# Antibody swaps against a MerR family protein

The target is a bacterial MerR helix-turn-helix family regulatory protein, or possibly one domain of it. Its site spans helices and adjoining loops, with charged, polar and hydrophobic side chains.

Target sequence: MQAELYELTEVAQQLGVSPEVVKRFIRMGLVFPAQKHNYKFTRYGVRRLQMILDLYEKSYPMERIEAILNH

Starting antibody Fv: VH: QVKLVESGGGVVQPGRSLRLSCEASGFTFRRNRMHWVRQAPGKGLEWVAVILVFEGEKYYADSVKGRFTISRDNSKNTVFMQMDSLRAEDTAVYYCHRLKLLRNSAEDYWGQGTLVTVSS VL: DIQMTQSPSTLSASVGDRVTITCRASQSVSKFLAWYQQKAGKAPKLLIYKASNLYSGVPSRFSGSGSETDFTLTISSLQPDDVATYYCQQNLNLPYTFGQGTKVEIK

Binder residues are marked HC (heavy chain) or LC (light chain), and unmarked residues belong to the target. Numbering is sequential along each chain. All structures and effects on binding are computed rather than measured. Each step is compared with the parent sequence, the best design so far.

## Step 1: Phenylalanine in place of HC Arg33, glutamine in place of HC Leu52

Problem: Is the binder improved by these two swaps?

Solution: It appears not; predicted binding worsens greatly. In the parent sequence, HC Arg33 in CDR-H1 rests on Gly16 and hydrogen-bonds to the Val17 backbone, while HC Leu52 in CDR-H2 covers Val17 and Ser18. The variant cannot be placed reliably, and neither swap can be blamed alone. Both are dropped.

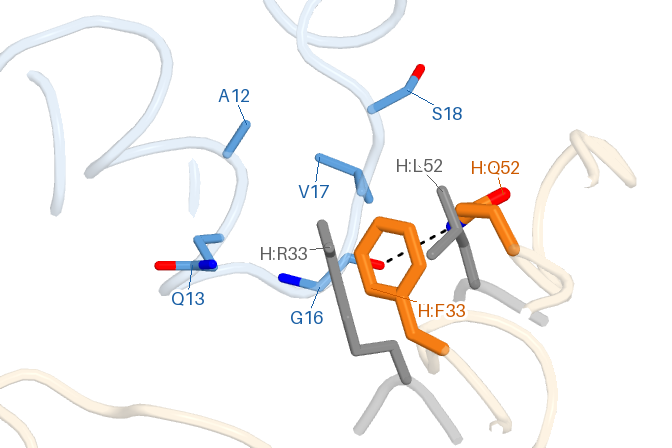
Phenylalanine in place of HC Arg33 and glutamine in place of HC Leu52 near Gly16, Val17 and Ser18, with old side chains gray, new ones orange and target residues blue. Throughout, dashed lines are the polar contacts of just the one model drawn; a bond that most other predictions lack is treated as absent in the text.

## Step 2: Tryptophan in place of HC Glu55, serine in place of LC Phe32

Problem: In which direction does this pair shift affinity?

Solution: Downward; predicted affinity drops. HC Glu55 in CDR-H2 normally forms a salt bridge with Arg24, and LC Phe32 in CDR-L1 lies against Thr9, Glu10 and Gln13. No trustworthy arrangement emerges to show which change matters. The parent sequence stays.

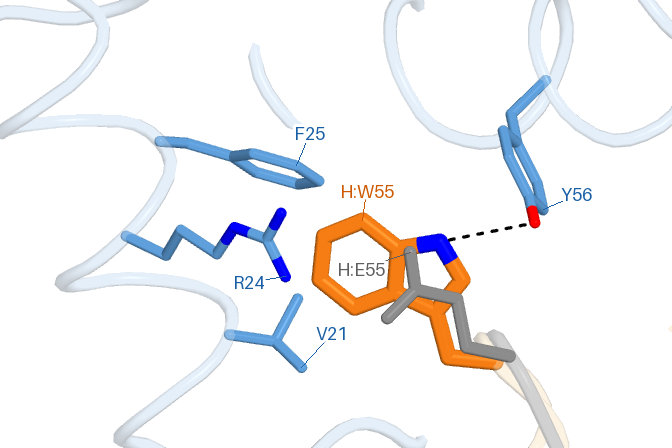
Tryptophan in place of HC Glu55, near Arg24 and Tyr56.

## Step 3: Lysine in place of HC Arg31

Problem: Does this CDR-H1 lysine weaken the binder?

Solution: No, predicted binding is about unchanged. Arginine forms salt bridges with Asp54 and Glu57, whereas lysine keeps only the first, which may be enough. The swap is not retained.

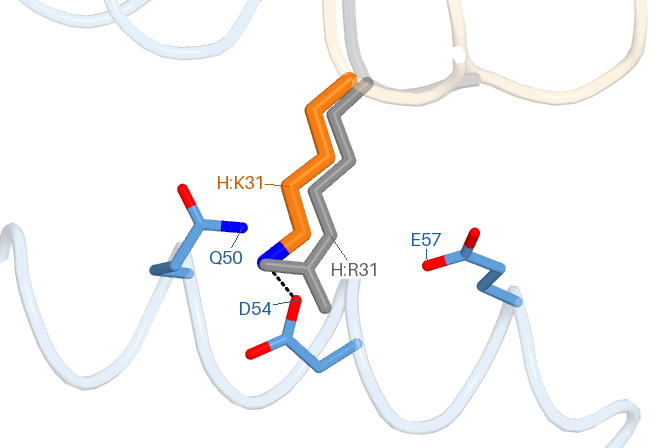
Lysine in place of HC Arg31, near Asp54 and Glu57.

## Step 4: Isoleucine in place of HC Leu52

Problem: Is the binder improved by isoleucine here?

Solution: It appears not; modelled binding is far worse. Leucine lies against Val17 and Ser18, but its isomer leaves the binder without a dependable placement. Both are hydrophobic, so shape probably matters: isoleucine branches closer to the backbone. Leucine stays.

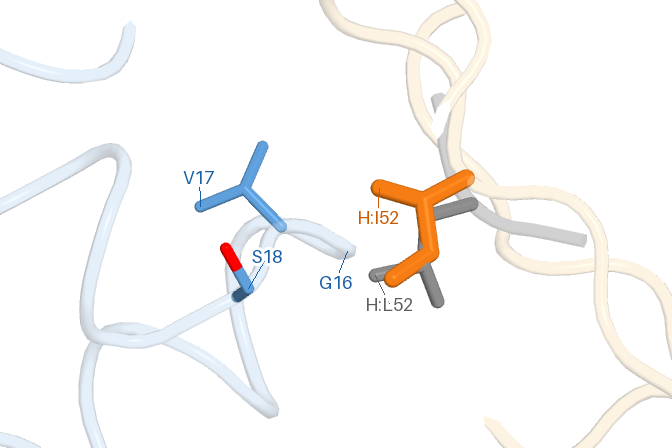
Isoleucine in place of HC Leu52, near Val17 and Ser18.

## Step 5: Asparagine in place of HC Val53

Problem: Which way does this CDR-H2 asparagine move affinity?

Solution: Downward; expected affinity falls sharply. Valine nestles against Gly16, and their backbones share a hydrogen bond. With asparagine the complex is uncertain, perhaps because a polar amide unsettles this close approach. The swap is dropped.

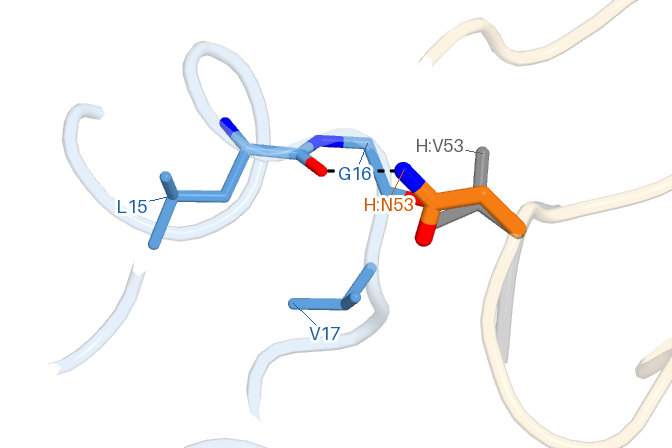
Asparagine in place of HC Val53, near Leu15, Gly16 and Val17.

## Step 6: Leucine in place of HC Glu57

Problem: Does this CDR-H2 leucine make a weaker binder?

Solution: Yes, it is predicted to be much weaker. The glutamate hydrogen-bonds to Ser18, which a leucine side chain cannot do. That may explain the loss, though the variant has no reliable placement to inspect. Glutamate stays.

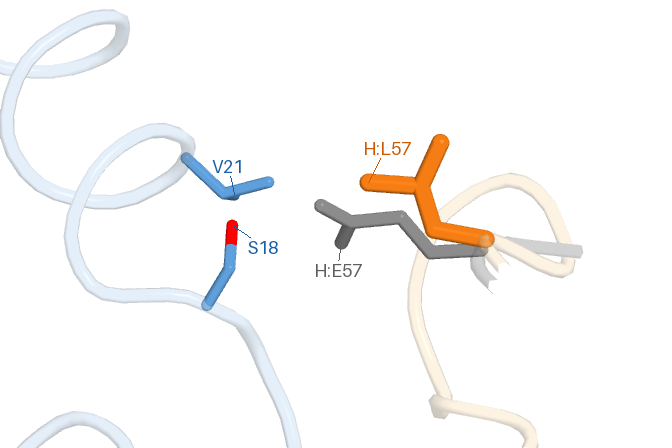
Leucine in place of HC Glu57, near Ser18 and Val21.

## Step 7: Lysine in place of HC Arg33

Problem: Is the binder improved by lysine here?

Solution: It appears so, with a large predicted gain. Lysine keeps the Gly16 contact and trades arginine's hydrogen bond to the Val17 backbone for one to Gln13. A slimmer, still positive side chain may fit this spot better. The swap enters the parent sequence.

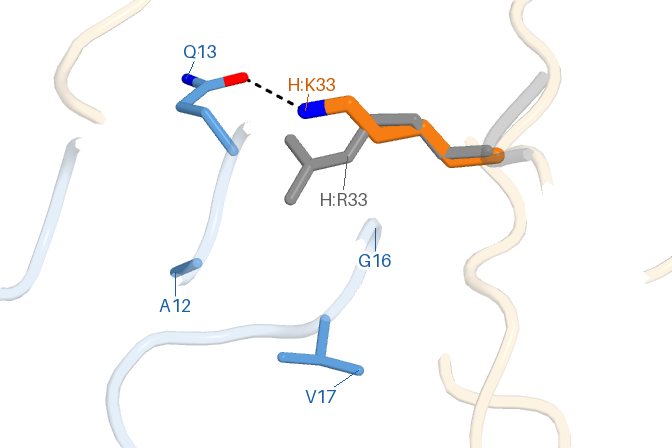
Lysine in place of HC Arg33, near Gln13, Gly16 and Val17.

## Step 8: Glycine in place of HC Leu52

Problem: In which direction does glycine shift affinity?

Solution: Downward; computed affinity drops steeply. Glycine removes the side chain covering Val17 and Ser18, and no convincing complex results. Together with the isoleucine result, this suggests that leucine's particular bulk and shape are needed. The swap is discarded.

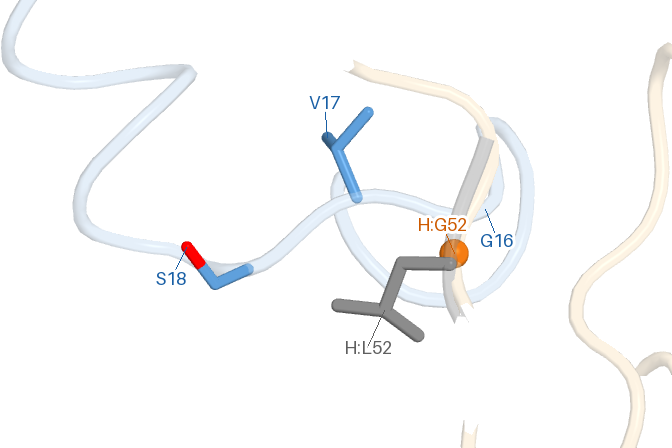
Glycine in place of HC Leu52, near Val17 and Ser18.

## Step 9: Tyrosine in place of LC Phe32

Problem: Does this CDR-L1 tyrosine weaken the binder?

Solution: No, it is predicted to strengthen it. Phenylalanine touches Thr9 and Glu10 in the parent sequence, while tyrosine touches only Thr9. Elsewhere, HC Arg31 settles against Gln50 and HC Glu55 against Tyr56, but salt bridges from HC Arg31 to Glu57 and from LC Lys50 to Glu10 disappear. These mixed changes do not clearly explain the gain. Tyrosine is carried forward.

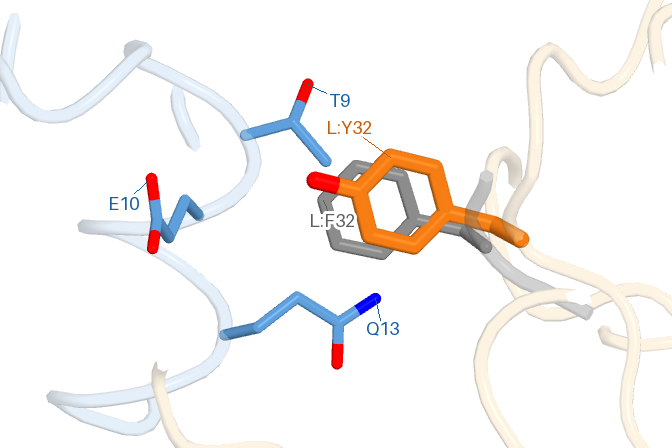
Tyrosine in place of LC Phe32, near Thr9, Glu10 and Gln13.

## Step 10: Methionine in place of HC Phe54, glutamine in place of LC Tyr96

Problem: Is the binder improved by this pair?

Solution: It appears not; predicted binding worsens. HC Phe54 in CDR-H2 sits in a hydrophobic patch of Val21, Phe25, Leu53, Tyr56 and Met62. Methionine reaches all but Met62. LC Tyr96 in CDR-L3 grazes Gln13, while glutamine makes no lasting contact. The HC Glu55 backbone also loses its hydrogen bond to Tyr56. The swaps' effects cannot be separated, and both are dropped.

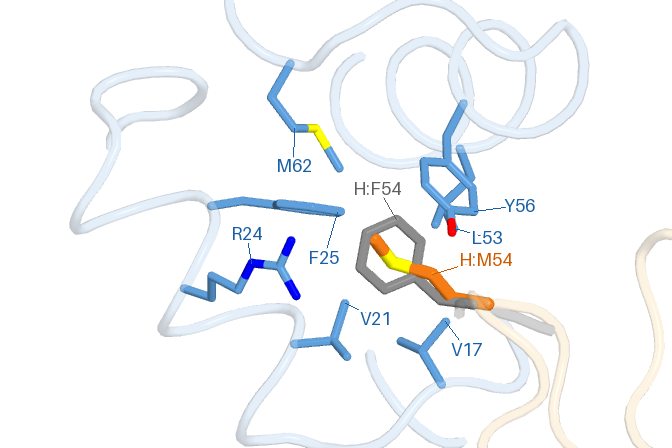
Methionine in place of HC Phe54, near Phe25, Tyr56 and Met62.

## Step 11: Isoleucine in place of HC Phe54

Problem: Which way does isoleucine here move affinity?

Solution: Downward; predicted affinity falls a long way. Of the hydrophobic patch, isoleucine retains only Leu53 and Tyr56, and neighbouring HC Glu55 loses its Arg24 salt bridge. A short, branched side chain probably cannot fill the ring's space. Phenylalanine stays.

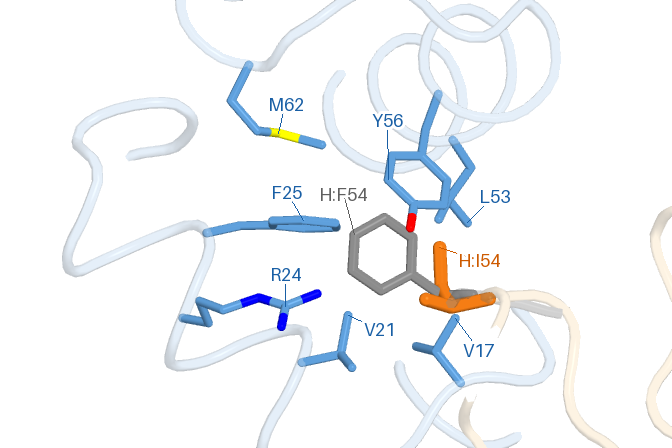
Isoleucine in place of HC Phe54, near Phe25, Leu53 and Tyr56.

## Step 12: Tryptophan in place of HC Phe54

Problem: Does tryptophan here make a weaker binder?

Solution: Yes, modelled binding is weaker. The larger ring keeps the patch contacts except Met62. HC Asn74 gains a hydrogen bond to Glu57, but the HC Glu55 backbone loses its bond to Tyr56. Being aromatic seems insufficient without a matching size. The swap is dropped.

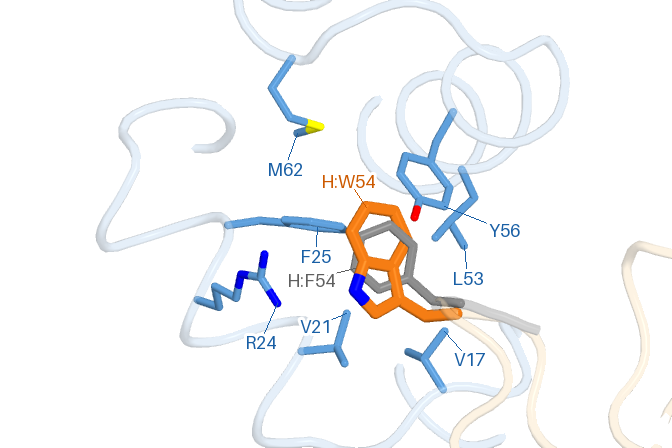
Tryptophan in place of HC Phe54, near Phe25, Tyr56 and Met62.

## Step 13: Tryptophan in place of HC Glu55

Problem: Is the binder improved by this tryptophan on its own?

Solution: It appears not; computed binding worsens. Tryptophan spreads over Val21, Arg24, Phe25, Tyr56 and Met62, giving up the Arg24 salt bridge and the backbone hydrogen bond to Tyr56. Its broader contact may not repay the combined cost of accommodating a bulky ring and losing polar bonds. Glutamate stays.

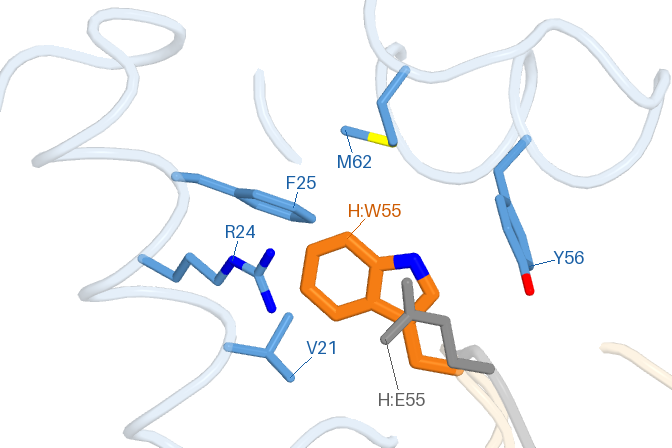
Tryptophan in place of HC Glu55, near Arg24, Tyr56 and Met62.

## Step 14: Proline in place of HC Glu55

Problem: In which direction does proline shift affinity?

Solution: Neither; predicted affinity is about the same. Proline gives up glutamate's contacts with Arg24 and Tyr56, and HC Phe54 loses Leu53 and Met62. In possible compensation, HC Val53 meets Val17, while HC Glu57 touches Val21 and hydrogen-bonds to the Ser18 backbone. The salt bridge thus looks dispensable, so its loss alone is unlikely to explain the tryptophan result. Proline is not retained.

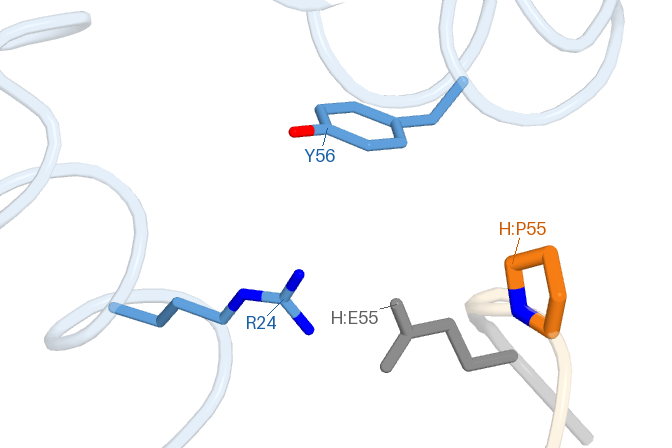
Proline in place of HC Glu55, near Arg24 and Tyr56.

## Step 15: Isoleucine in place of HC Thr28, serine in place of HC Arg30

Problem: Do these CDR-H1 swaps weaken the binder?

Solution: No, predicted binding is stronger. Neither threonine nor isoleucine engages the target consistently, and serine rests against Glu57 as arginine does. Framework residue HC Asn74 now touches and hydrogen-bonds to Glu57. The smaller serine may make room for it, but neither swap is tested alone. Both enter the parent sequence.

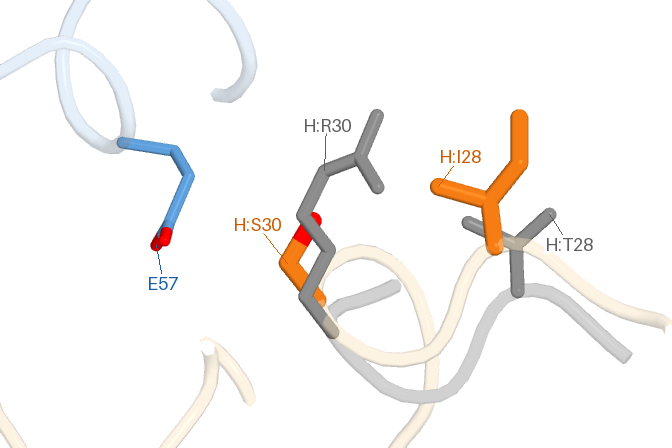
Isoleucine in place of HC Thr28 and serine in place of HC Arg30, with target Glu57.

## Step 16: Tyrosine in place of LC Leu92

Problem: Is the binder improved by this CDR-L3 tyrosine?

Solution: It appears not; expected binding hardly changes. Leucine only brushes Thr9 and Gln13. Tyrosine sits more firmly against Thr9, but without evident benefit, so leucine stays.

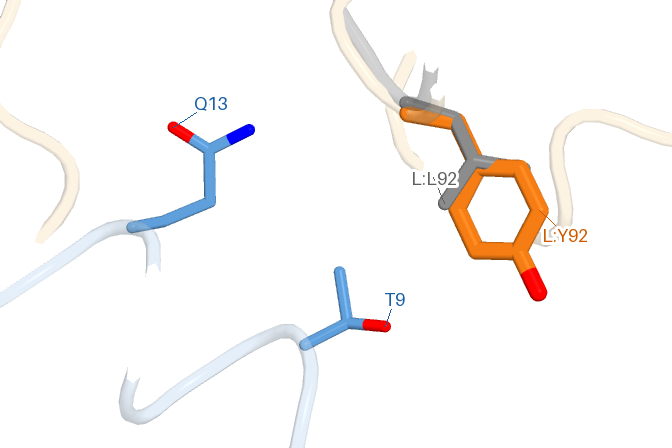
Tyrosine in place of LC Leu92, near Thr9 and Gln13.

## Step 17: Serine in place of LC Leu94

Problem: Which way does this CDR-L3 serine move affinity?

Solution: Neither way; predicted affinity is roughly unchanged. Neither side chain holds a persistent target contact, which probably explains the tolerance. The swap is not retained.

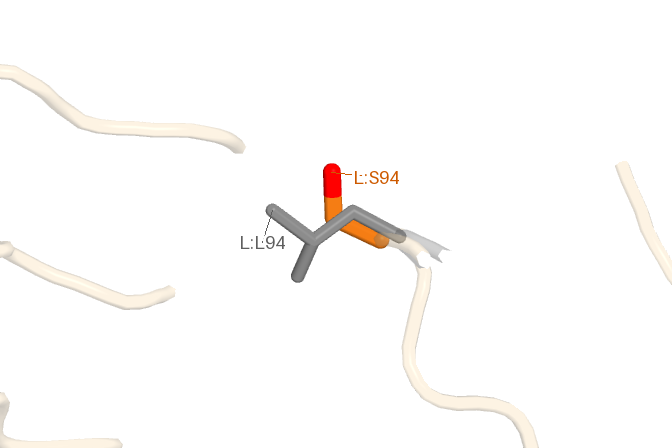
Serine in place of LC Leu94, with no target residue close enough to draw.

## The resulting design

The best design has isoleucine in place of HC Thr28, serine in place of HC Arg30, lysine in place of HC Arg33 and tyrosine in place of LC Phe32. It is predicted to bind far better than the start, through a confidently modelled interface.

Final sequence: VH: QVKLVESGGGVVQPGRSLRLSCEASGFIFSRNKMHWVRQAPGKGLEWVAVILVFEGEKYYADSVKGRFTISRDNSKNTVFMQMDSLRAEDTAVYYCHRLKLLRNSAEDYWGQGTLVTVSS VL: DIQMTQSPSTLSASVGDRVTITCRASQSVSKYLAWYQQKAGKAPKLLIYKASNLYSGVPSRFSGSGSETDFTLTISSLQPDDVATYYCQQNLNLPYTFGQGTKVEIK

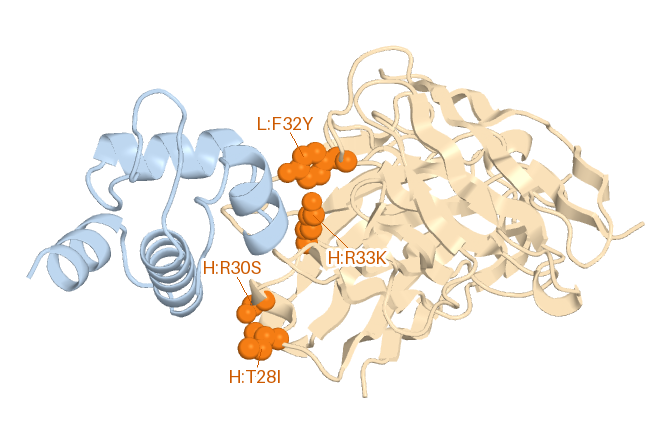
The final complex, with the target pale blue, the binder pale orange and side chains that differ from the start as orange spheres.

## What this target wants

The predictions favor a closely fitted CDR-H2: HC Leu52 and HC Val53 against the loop from Gly16 to Ser18, HC Glu57 hydrogen-bonding to Ser18, and the medium-sized ring of HC Phe54 in the hydrophobic patch. They also favor HC Lys33 reaching Gln13, LC Tyr32 on Thr9, and HC Ile28 with HC Ser30 as a pair. Positive side chains meet the target's acids, HC Arg31 at Asp54 and HC Arg103 at Glu10, although the latter is never varied.

The predictions argue against reshaping HC Leu52 or HC Phe54, putting a polar amide at HC Val53, making HC Glu57 hydrophobic, or placing a bulky ring at HC Glu55. On this surface, precise fit appears to matter more than added contact.